# Designing a minibinder against a PIN domain protein

A lone tryptophan sits at the very end of this target, a PIN domain-containing protein from Actinomycetota. Its broad ring and the tail that carries it form part of the binding site, alongside a helical surface rich in alanine.

Target sequence: MTAGPLLLYLDQNYLSGIAKGKPAFRELEPVLRAAVAAGAVAVPESAVHHAESAPRPDLGLLELLRELSGGLRLPDEPDAAGRAIVRRLQSTIAAEHPGRQARPGDRADLRALAVALPRCRLVTCDAFMADVVRRTRLDLRHRAELYTGRRADVHRLRERLAALAPESARW

Starting minibinder, 70 residues: MSSYVIVKVKIKEGDLPPFTYVVVLFPDGTAIVFPVPRKEEPSEETRRRVRRRLRRIVRRLLRRYRRRLR

This is the structural model for those sequences.
């Protein structure tokens, strides 16, 4: 019996970094593409990706995502667990950041986490949301590994994907 | 600006379905090898034979693509 692929949620920042060939993302891309091609990793699409790409289709981010996903999609709407995730994150943000105004980016991030955290072992998101998820321990509860767009985290994700190769020995 | 090559390698061993690997070749002479999952695990002896052939093939591929990867 073979285990299915690890699911990796890539946010728009990661897709943009790969598309633009930014330094750390340039090193991530070949490992990611090989892991996907081998079936070690799957990169699902979400409704959030489609909504966030709609204003700038010329950037080609949805096309890149489709290449990686092969059309695999997360549910468009959260289930009960996903709705509970959103409530818990919103409550924590309100308690720990009472002066923060709700922003469209926050709403998109919460919607993405609602479907990704219960389903993906590897999840990318922005640093603020990652901190909130960690403070709530929702990453531990859902056995999700979080990666931000910081250079060190992009390198850390590359190493995580490379480790899926059974032997990383010299060839 | 990316200078890597991704190659699919298939190794036929006896009557078994081919052993398939996705190989990333880097210009520094290193490679990362992802096995494509198999329905059934091969014997240890078969695994060792395939791996020896895989290493030889990967080393040959690295030499061939070194100039192209520069």
């Amino acid at each position: 019996m073979t285990a299915g692929p690890l699911l990796l949620y890539l946010d728009q920042n990661y897709l943009s970094g790969i598309a633009k060939g930014k330094p750390a993302f340039r090193e991530l891309e070949p490992v990611l593409r090989a892991a996907v091609a081998a079936g070690a990793v799957a990169v699902p699409e979400s409704a959030v990706h489609h909504a966030e790409s709609a204003p700038r289709p010329d950037l080609g981010l949805l096309e890149l995502l489709r290449e990686l996903s092969g059309g695999l999609r997360l549910p468009d709407e959260p289930d009960a667990a996903g709705r509970a995730i959103v409530r818990r994150l919103q409550s924590t943000i309100a308690a720990e950041h009472p002066g923060r105004q709700a922003r469209p980016g926050d709403r998109a991030d919460l919607r993405a986490l609602a479907v990704a955290l219960p389903r993906c072992r590897l999840v990318t998101c922005d640093a603020f949301m990652a901190d909130v998820v960690r403070r709530t321990r929702l990453d531990l509860r859902h056995r999700a590994e979080l990666y931000t767009g910081r250079r060190a985290d992009v390198h850390r994700l590359r190493e995580r994907l490379a480790a899926l190769a059974p032997e990383s020995a010299r060839w | 600006m990316s200078s890597y090559v991704i190659v699919k390698v298939k190794i036929k061993e006896g009557d078994l379905p081919p052993f398939t690997y996705v190989v990333v070749l880097f210009p520094d002479g290193t490679a990362i090898v992802f096995p494509v999952p198999r329905k059934e695990e091969p014997s240890e002896e078969t695994r060792r034979r395939v791996r020896r052939r895989l290493r030889r093939i990967v080393r040959r591929l690295l030499r061939r693509y070194r100039r192209r990867l520069r």

The binder starts with its strands against the target's P30 to A38 stretch, while its third strand and its helix meet target W171. Each mutant is compared with the template, the best design so far. All structures and effects come from computer predictions, and none is measured.

## The helical face and its rim

What does F34V do on the binder's third strand? It is predicted to be severely damaging. The phenylalanine spans target V31, A34, A35 and A38 on one side and L161, L164 and A165 on the other. Valine reaches only A34, A38 and A165, so it is probably too small for this hydrophobic pocket.

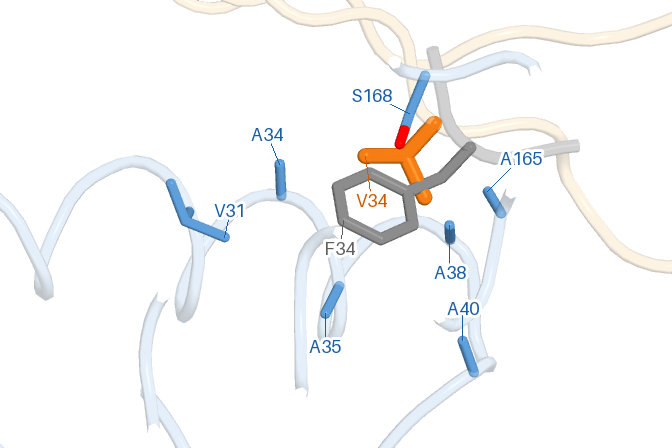
Binder F34V, with the old side chain in gray, the new one in orange, and target residues including V31, A34, A38 and A165 in blue. Only one of the repeated predictions is pictured each time, with dashes for its possible hydrogen bonds; a bond that most other predictions lack is treated as absent in the text.

How does Y4E, in a loop near the binder's start, fare? It is computed to be favorable and becomes the template. Glutamate rests on target P30 as tyrosine did. Binder I6 moves from target R33 and A34 to P30, and binder F26 leaves P30. These shifts offer no clear explanation for the gain.

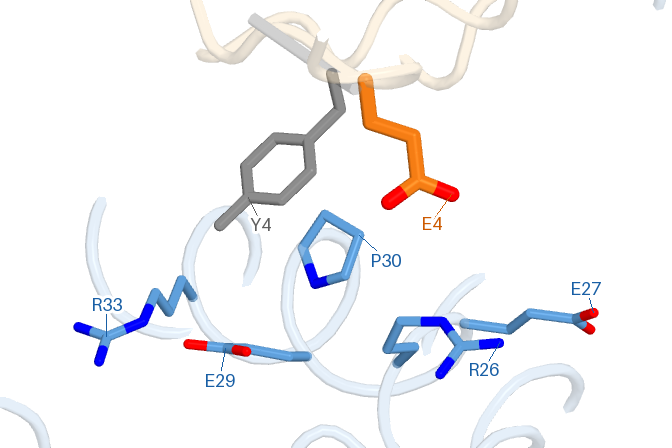
Binder Y4E beside target R26, E29, P30 and R33.

What if the strands take V22L, A31Q, V33I and F34E together? Predicted affinity is far lower, and the mutant cannot be placed reliably. In the template, V22 covers target A34, A37 and A38, while A31 and V33 touch target W171. A charge in F34's nonpolar pocket is a plausible cause, though no mutation is isolated.

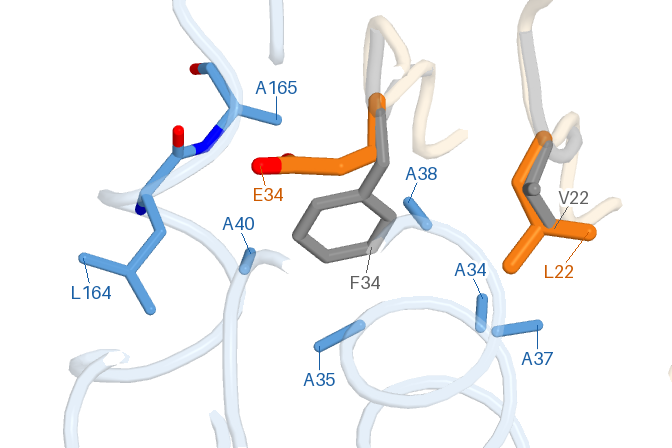
Binder F34E and V22L laid onto the template's pose, near target A34, A37, A38 and L164.

Does F26L on the second strand make a difference? It is expected to hurt. Phenylalanine only grazes target V31 and R158, and leucine keeps just the faint contact with R158. The ring may cover this rim better, but such light contacts are thin evidence.

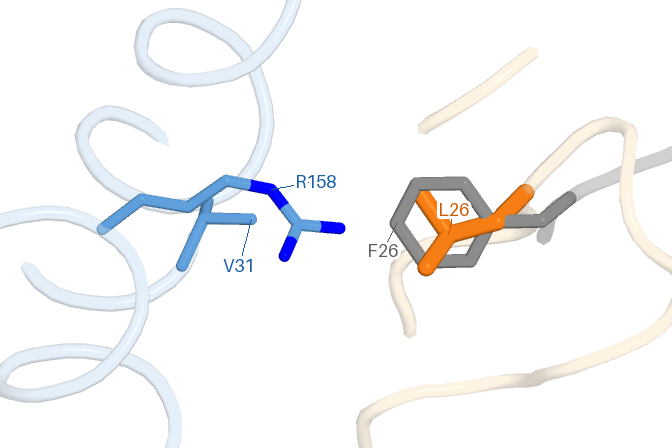
Binder F26L with target V31 and R158.

How about F34M? It is computed to be highly unfavorable, and no dependable binding pose emerges. Methionine is hydrophobic and fairly large, which suggests that the pocket between target V31 and L161 also needs the flat, rigid shape of a ring.

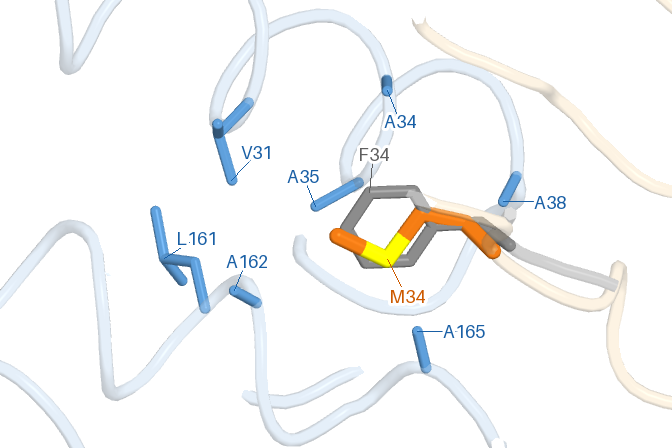
Binder F34M among target V31, A35, L161 and A165.

What comes of combining E4I, G29E, K39V and L54V? The set is predicted to be very damaging. Isoleucine still lies against target P30, but positions 29 and 39 lose their glancing contacts with target R170 and M1. On the binder's helix, V54 falls short of target W171, which leucine reached. That lost packing may matter, although the mutations cannot be judged separately.

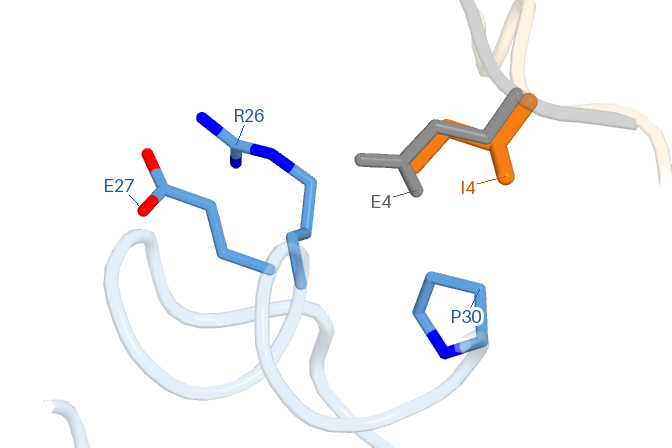
Binder E4I near target R26, E27 and P30.

Does F34V behave differently now that the template carries E4? Predicted affinity is again far lower. This time the ring's broad contacts give way to an uncertain pose, consistent with valine leaving the pocket underfilled.

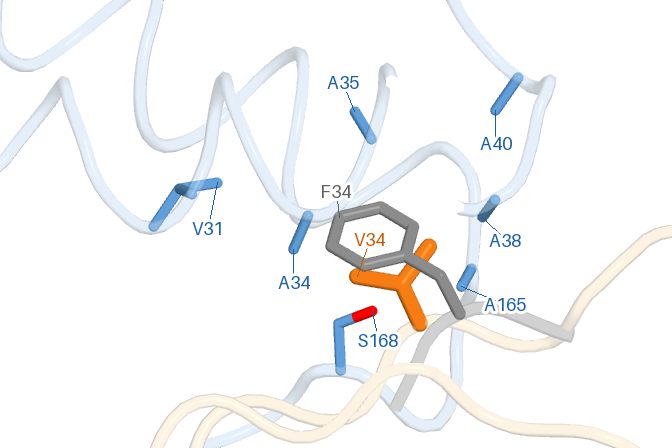
Binder F34V with target V31, A34, A35, A38 and A165.

## The tail and the neighboring pocket

What happens with R55G in the binder's helix? It is expected to hurt badly. Arginine lies against target W171, whereas glycine scarcely meets it. A long, positively charged side chain suits an aromatic face, and glycine also tends to destabilize helices, so either effect could contribute.

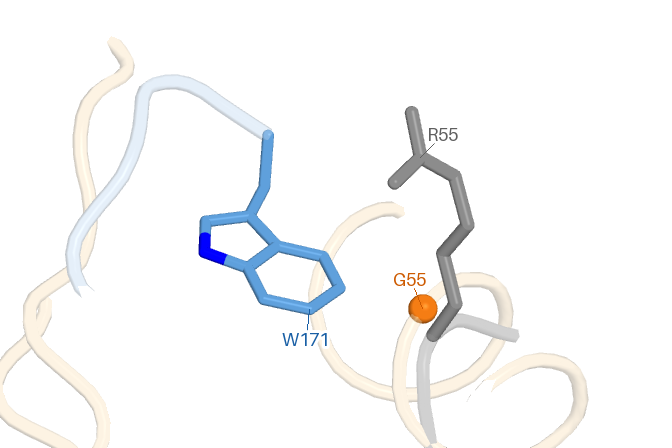
Binder R55G beside target W171.

Back on the third strand, how does F34I compare? It is computed to be strongly unfavorable. Of the ring's partners, isoleucine keeps only target A34 and A35. The pose shifts: binder P37 meets target G39 and A40, binder I6 leaves P30, and binder R51 loses its salt bridge to target E167. A short, branched side chain seems unable to span the pocket.

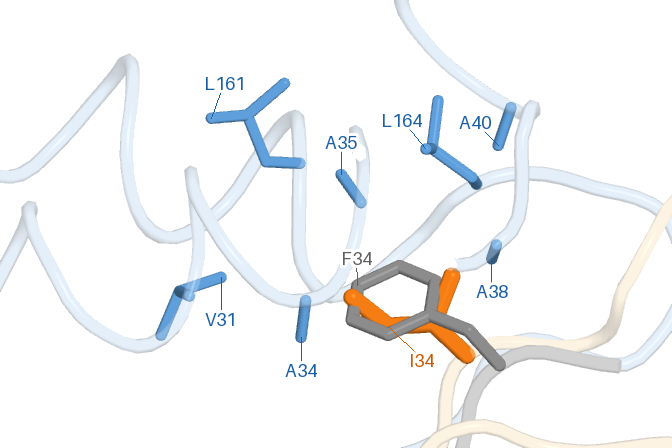
Binder F34I among target A34, A35, L161 and L164.

What is the joint effect of A31N, V33H, R51Y and L62N? Predicted affinity is much lower, with no trustworthy pose. In the template, A31 and V33 press on target W171, L62 brushes it, and R51 pairs with target E167. Making the tryptophan's surroundings polar while removing a salt bridge could explain the drop, but each mutation's share is unknown.

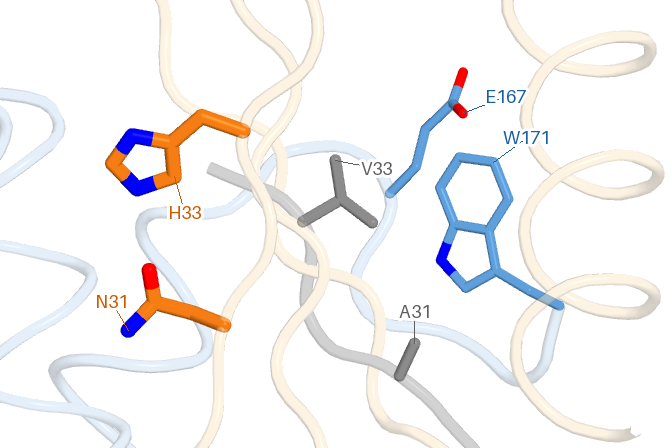
Binder V33H and A31N laid onto the template's pose, with target E167 and W171.

And V33A on its own? It is predicted to be advantageous and joins E4 in the template. Alanine keeps the contact with target W171 and gains a backbone-to-backbone hydrogen bond with target A169. The smaller side chain may let the tail settle closer to the strand. The gain comes even though binder F34 loses target A38 and the salt bridge from R51 to E167 disappears.

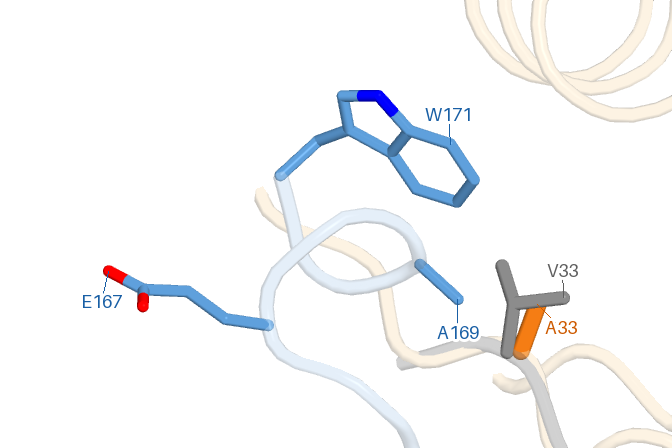
Binder V33A with target E167, A169 and W171.

## The loops at the edge of the site

What does reversing a loop charge with R38E do? It is predicted to be tolerated, with about the same result, so the template keeps arginine. A fleeting contact with target T2 gives way to an equally faint one with M1. The position is probably too peripheral for its charge to count for much.

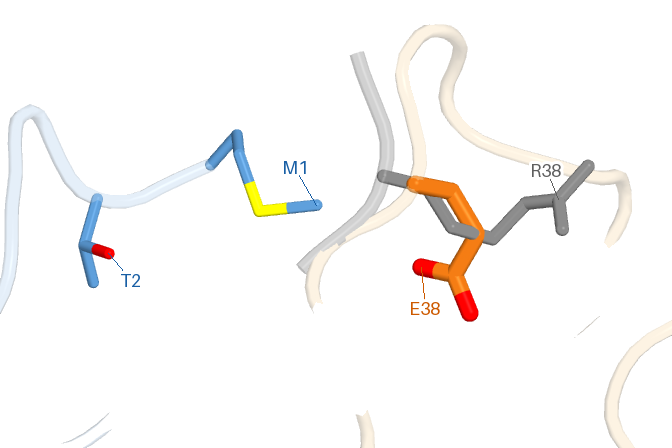
Binder R38E near target M1 and T2.

How does P35N, at the end of the third strand, turn out? It is expected to hurt a great deal. Asparagine touches target P166 just as proline did, and the contacts of binder F34 with A38 and R51 with E167 even return. The contacts do not explain the loss, though proline's rigidity may help shape the backbone beside F34.

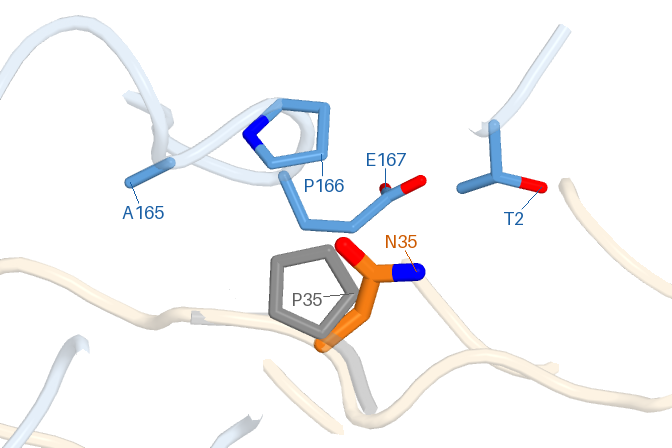
Binder P35N with target T2, A165, P166 and E167.

What follows from E4Y, E13D, K39E and R51Q together? Predicted affinity is higher, and all four enter the template. On the helix, R51 only skimmed target S168, whereas glutamine rests against it and hydrogen bonds to its backbone. Position 4 stays on target P30, while binder I6 moves from P30 to R33, V24 gains target A34, and F26 regains P30. Loop position 13 has no lasting contact either way, and 39 loses a faint one with target T2.

The new hydrogen bond is an appealing explanation, but it is not tested alone. Since Y4E was favorable earlier, the restored tyrosine may suit this background or may simply be carried along.

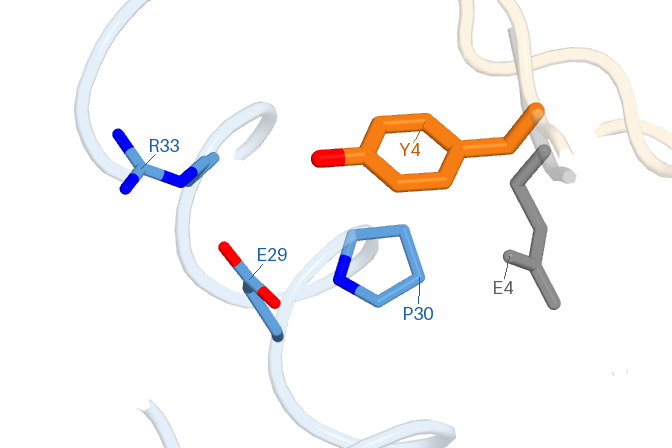
Binder E4Y beside target E29, P30 and R33.

## The strands across the site

What does F34A do in this template? It is predicted to be severely damaging. The ring here touches target V31, A34, A35, L161, A162, L164 and A165, and with alanine the binder's placement becomes uncertain. A methyl group presumably leaves most of that space empty.

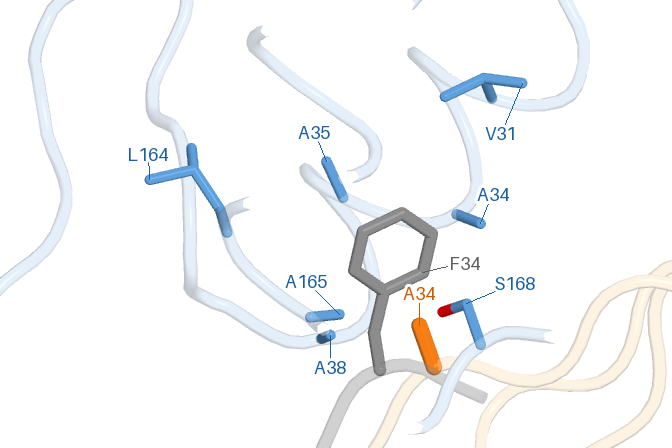
Binder F34A among target V31, A34, A35, L164 and A165.

How do F26M, A33M, V36N and R55K work as a group? The mutant is computed to be unfavorable. M26 and K55 preserve contacts with target P30 and W171, respectively. M33 touches target A169 but loses both the backbone hydrogen bond and W171, and N36 hardly reaches target A38, which valine covered.

Elsewhere, binder F34 loses V31 and A162, and L54 loses W171. These losses apparently outweigh a new hydrogen bond from binder Y4 to target E29 and new packing of binder I32 on V31 and R59 on W171. No single mutation can be blamed.

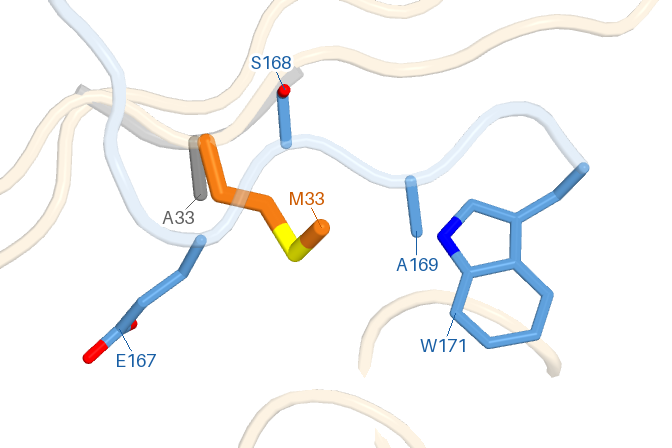
Binder A33M with target E167, S168, A169 and W171.

## What the target wants

The best design carries E13D, V33A, K39E and R51Q, with position 4 back at tyrosine. Its predicted affinity is far higher than the starting design's, and its interface is modelled with confidence.

Its sequence: MSSYVIVKVKIKDGDLPPFTYVVVLFPDGTAIAFPVPREEEPSEETRRRVQRRLRRIVRRLLRRYRRRLR

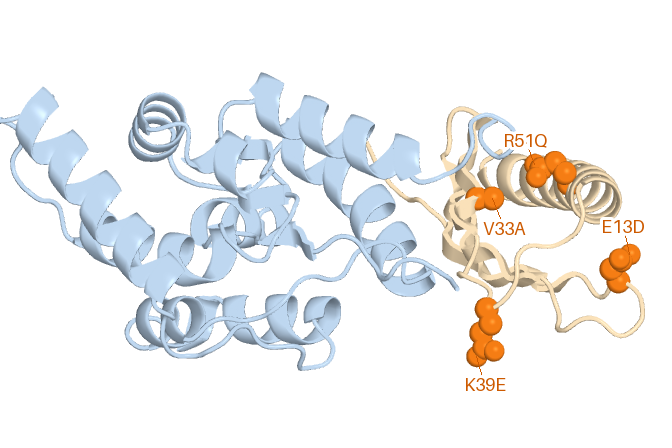
The whole final complex, with the target in pale blue, the binder in pale orange, and side chains that differ from the start as orange spheres.

Above all, the predictions favor phenylalanine at binder position 34, filling the hydrophobic pocket between the target's helices, with proline beside it at 35. Valine, isoleucine, methionine and alanine are all poor substitutes for the ring. Around it, the best design has nonpolar I6, V22, V24, F26 and V36 covering target P30 to A38, and phenylalanine is preferred to leucine at 26.

Along the target's tail, the predictions favor backbone pairing and a small residue at binder position 33. Binder A31 and A33 hydrogen bond to the backbones of W171 and A169, and Q51 to that of S168. Binder T30, A33, L54, R55 and V58 surround the tryptophan.

Loop positions 4 and 38 appear to allow more variety, and the salt bridge to target E167 looks dispensable. The predictions argue against glycine at 55 and asparagine at 35 and, less certainly because they come in groups, against bulky residues at 33 or polar replacements for the nonpolar residues around W171.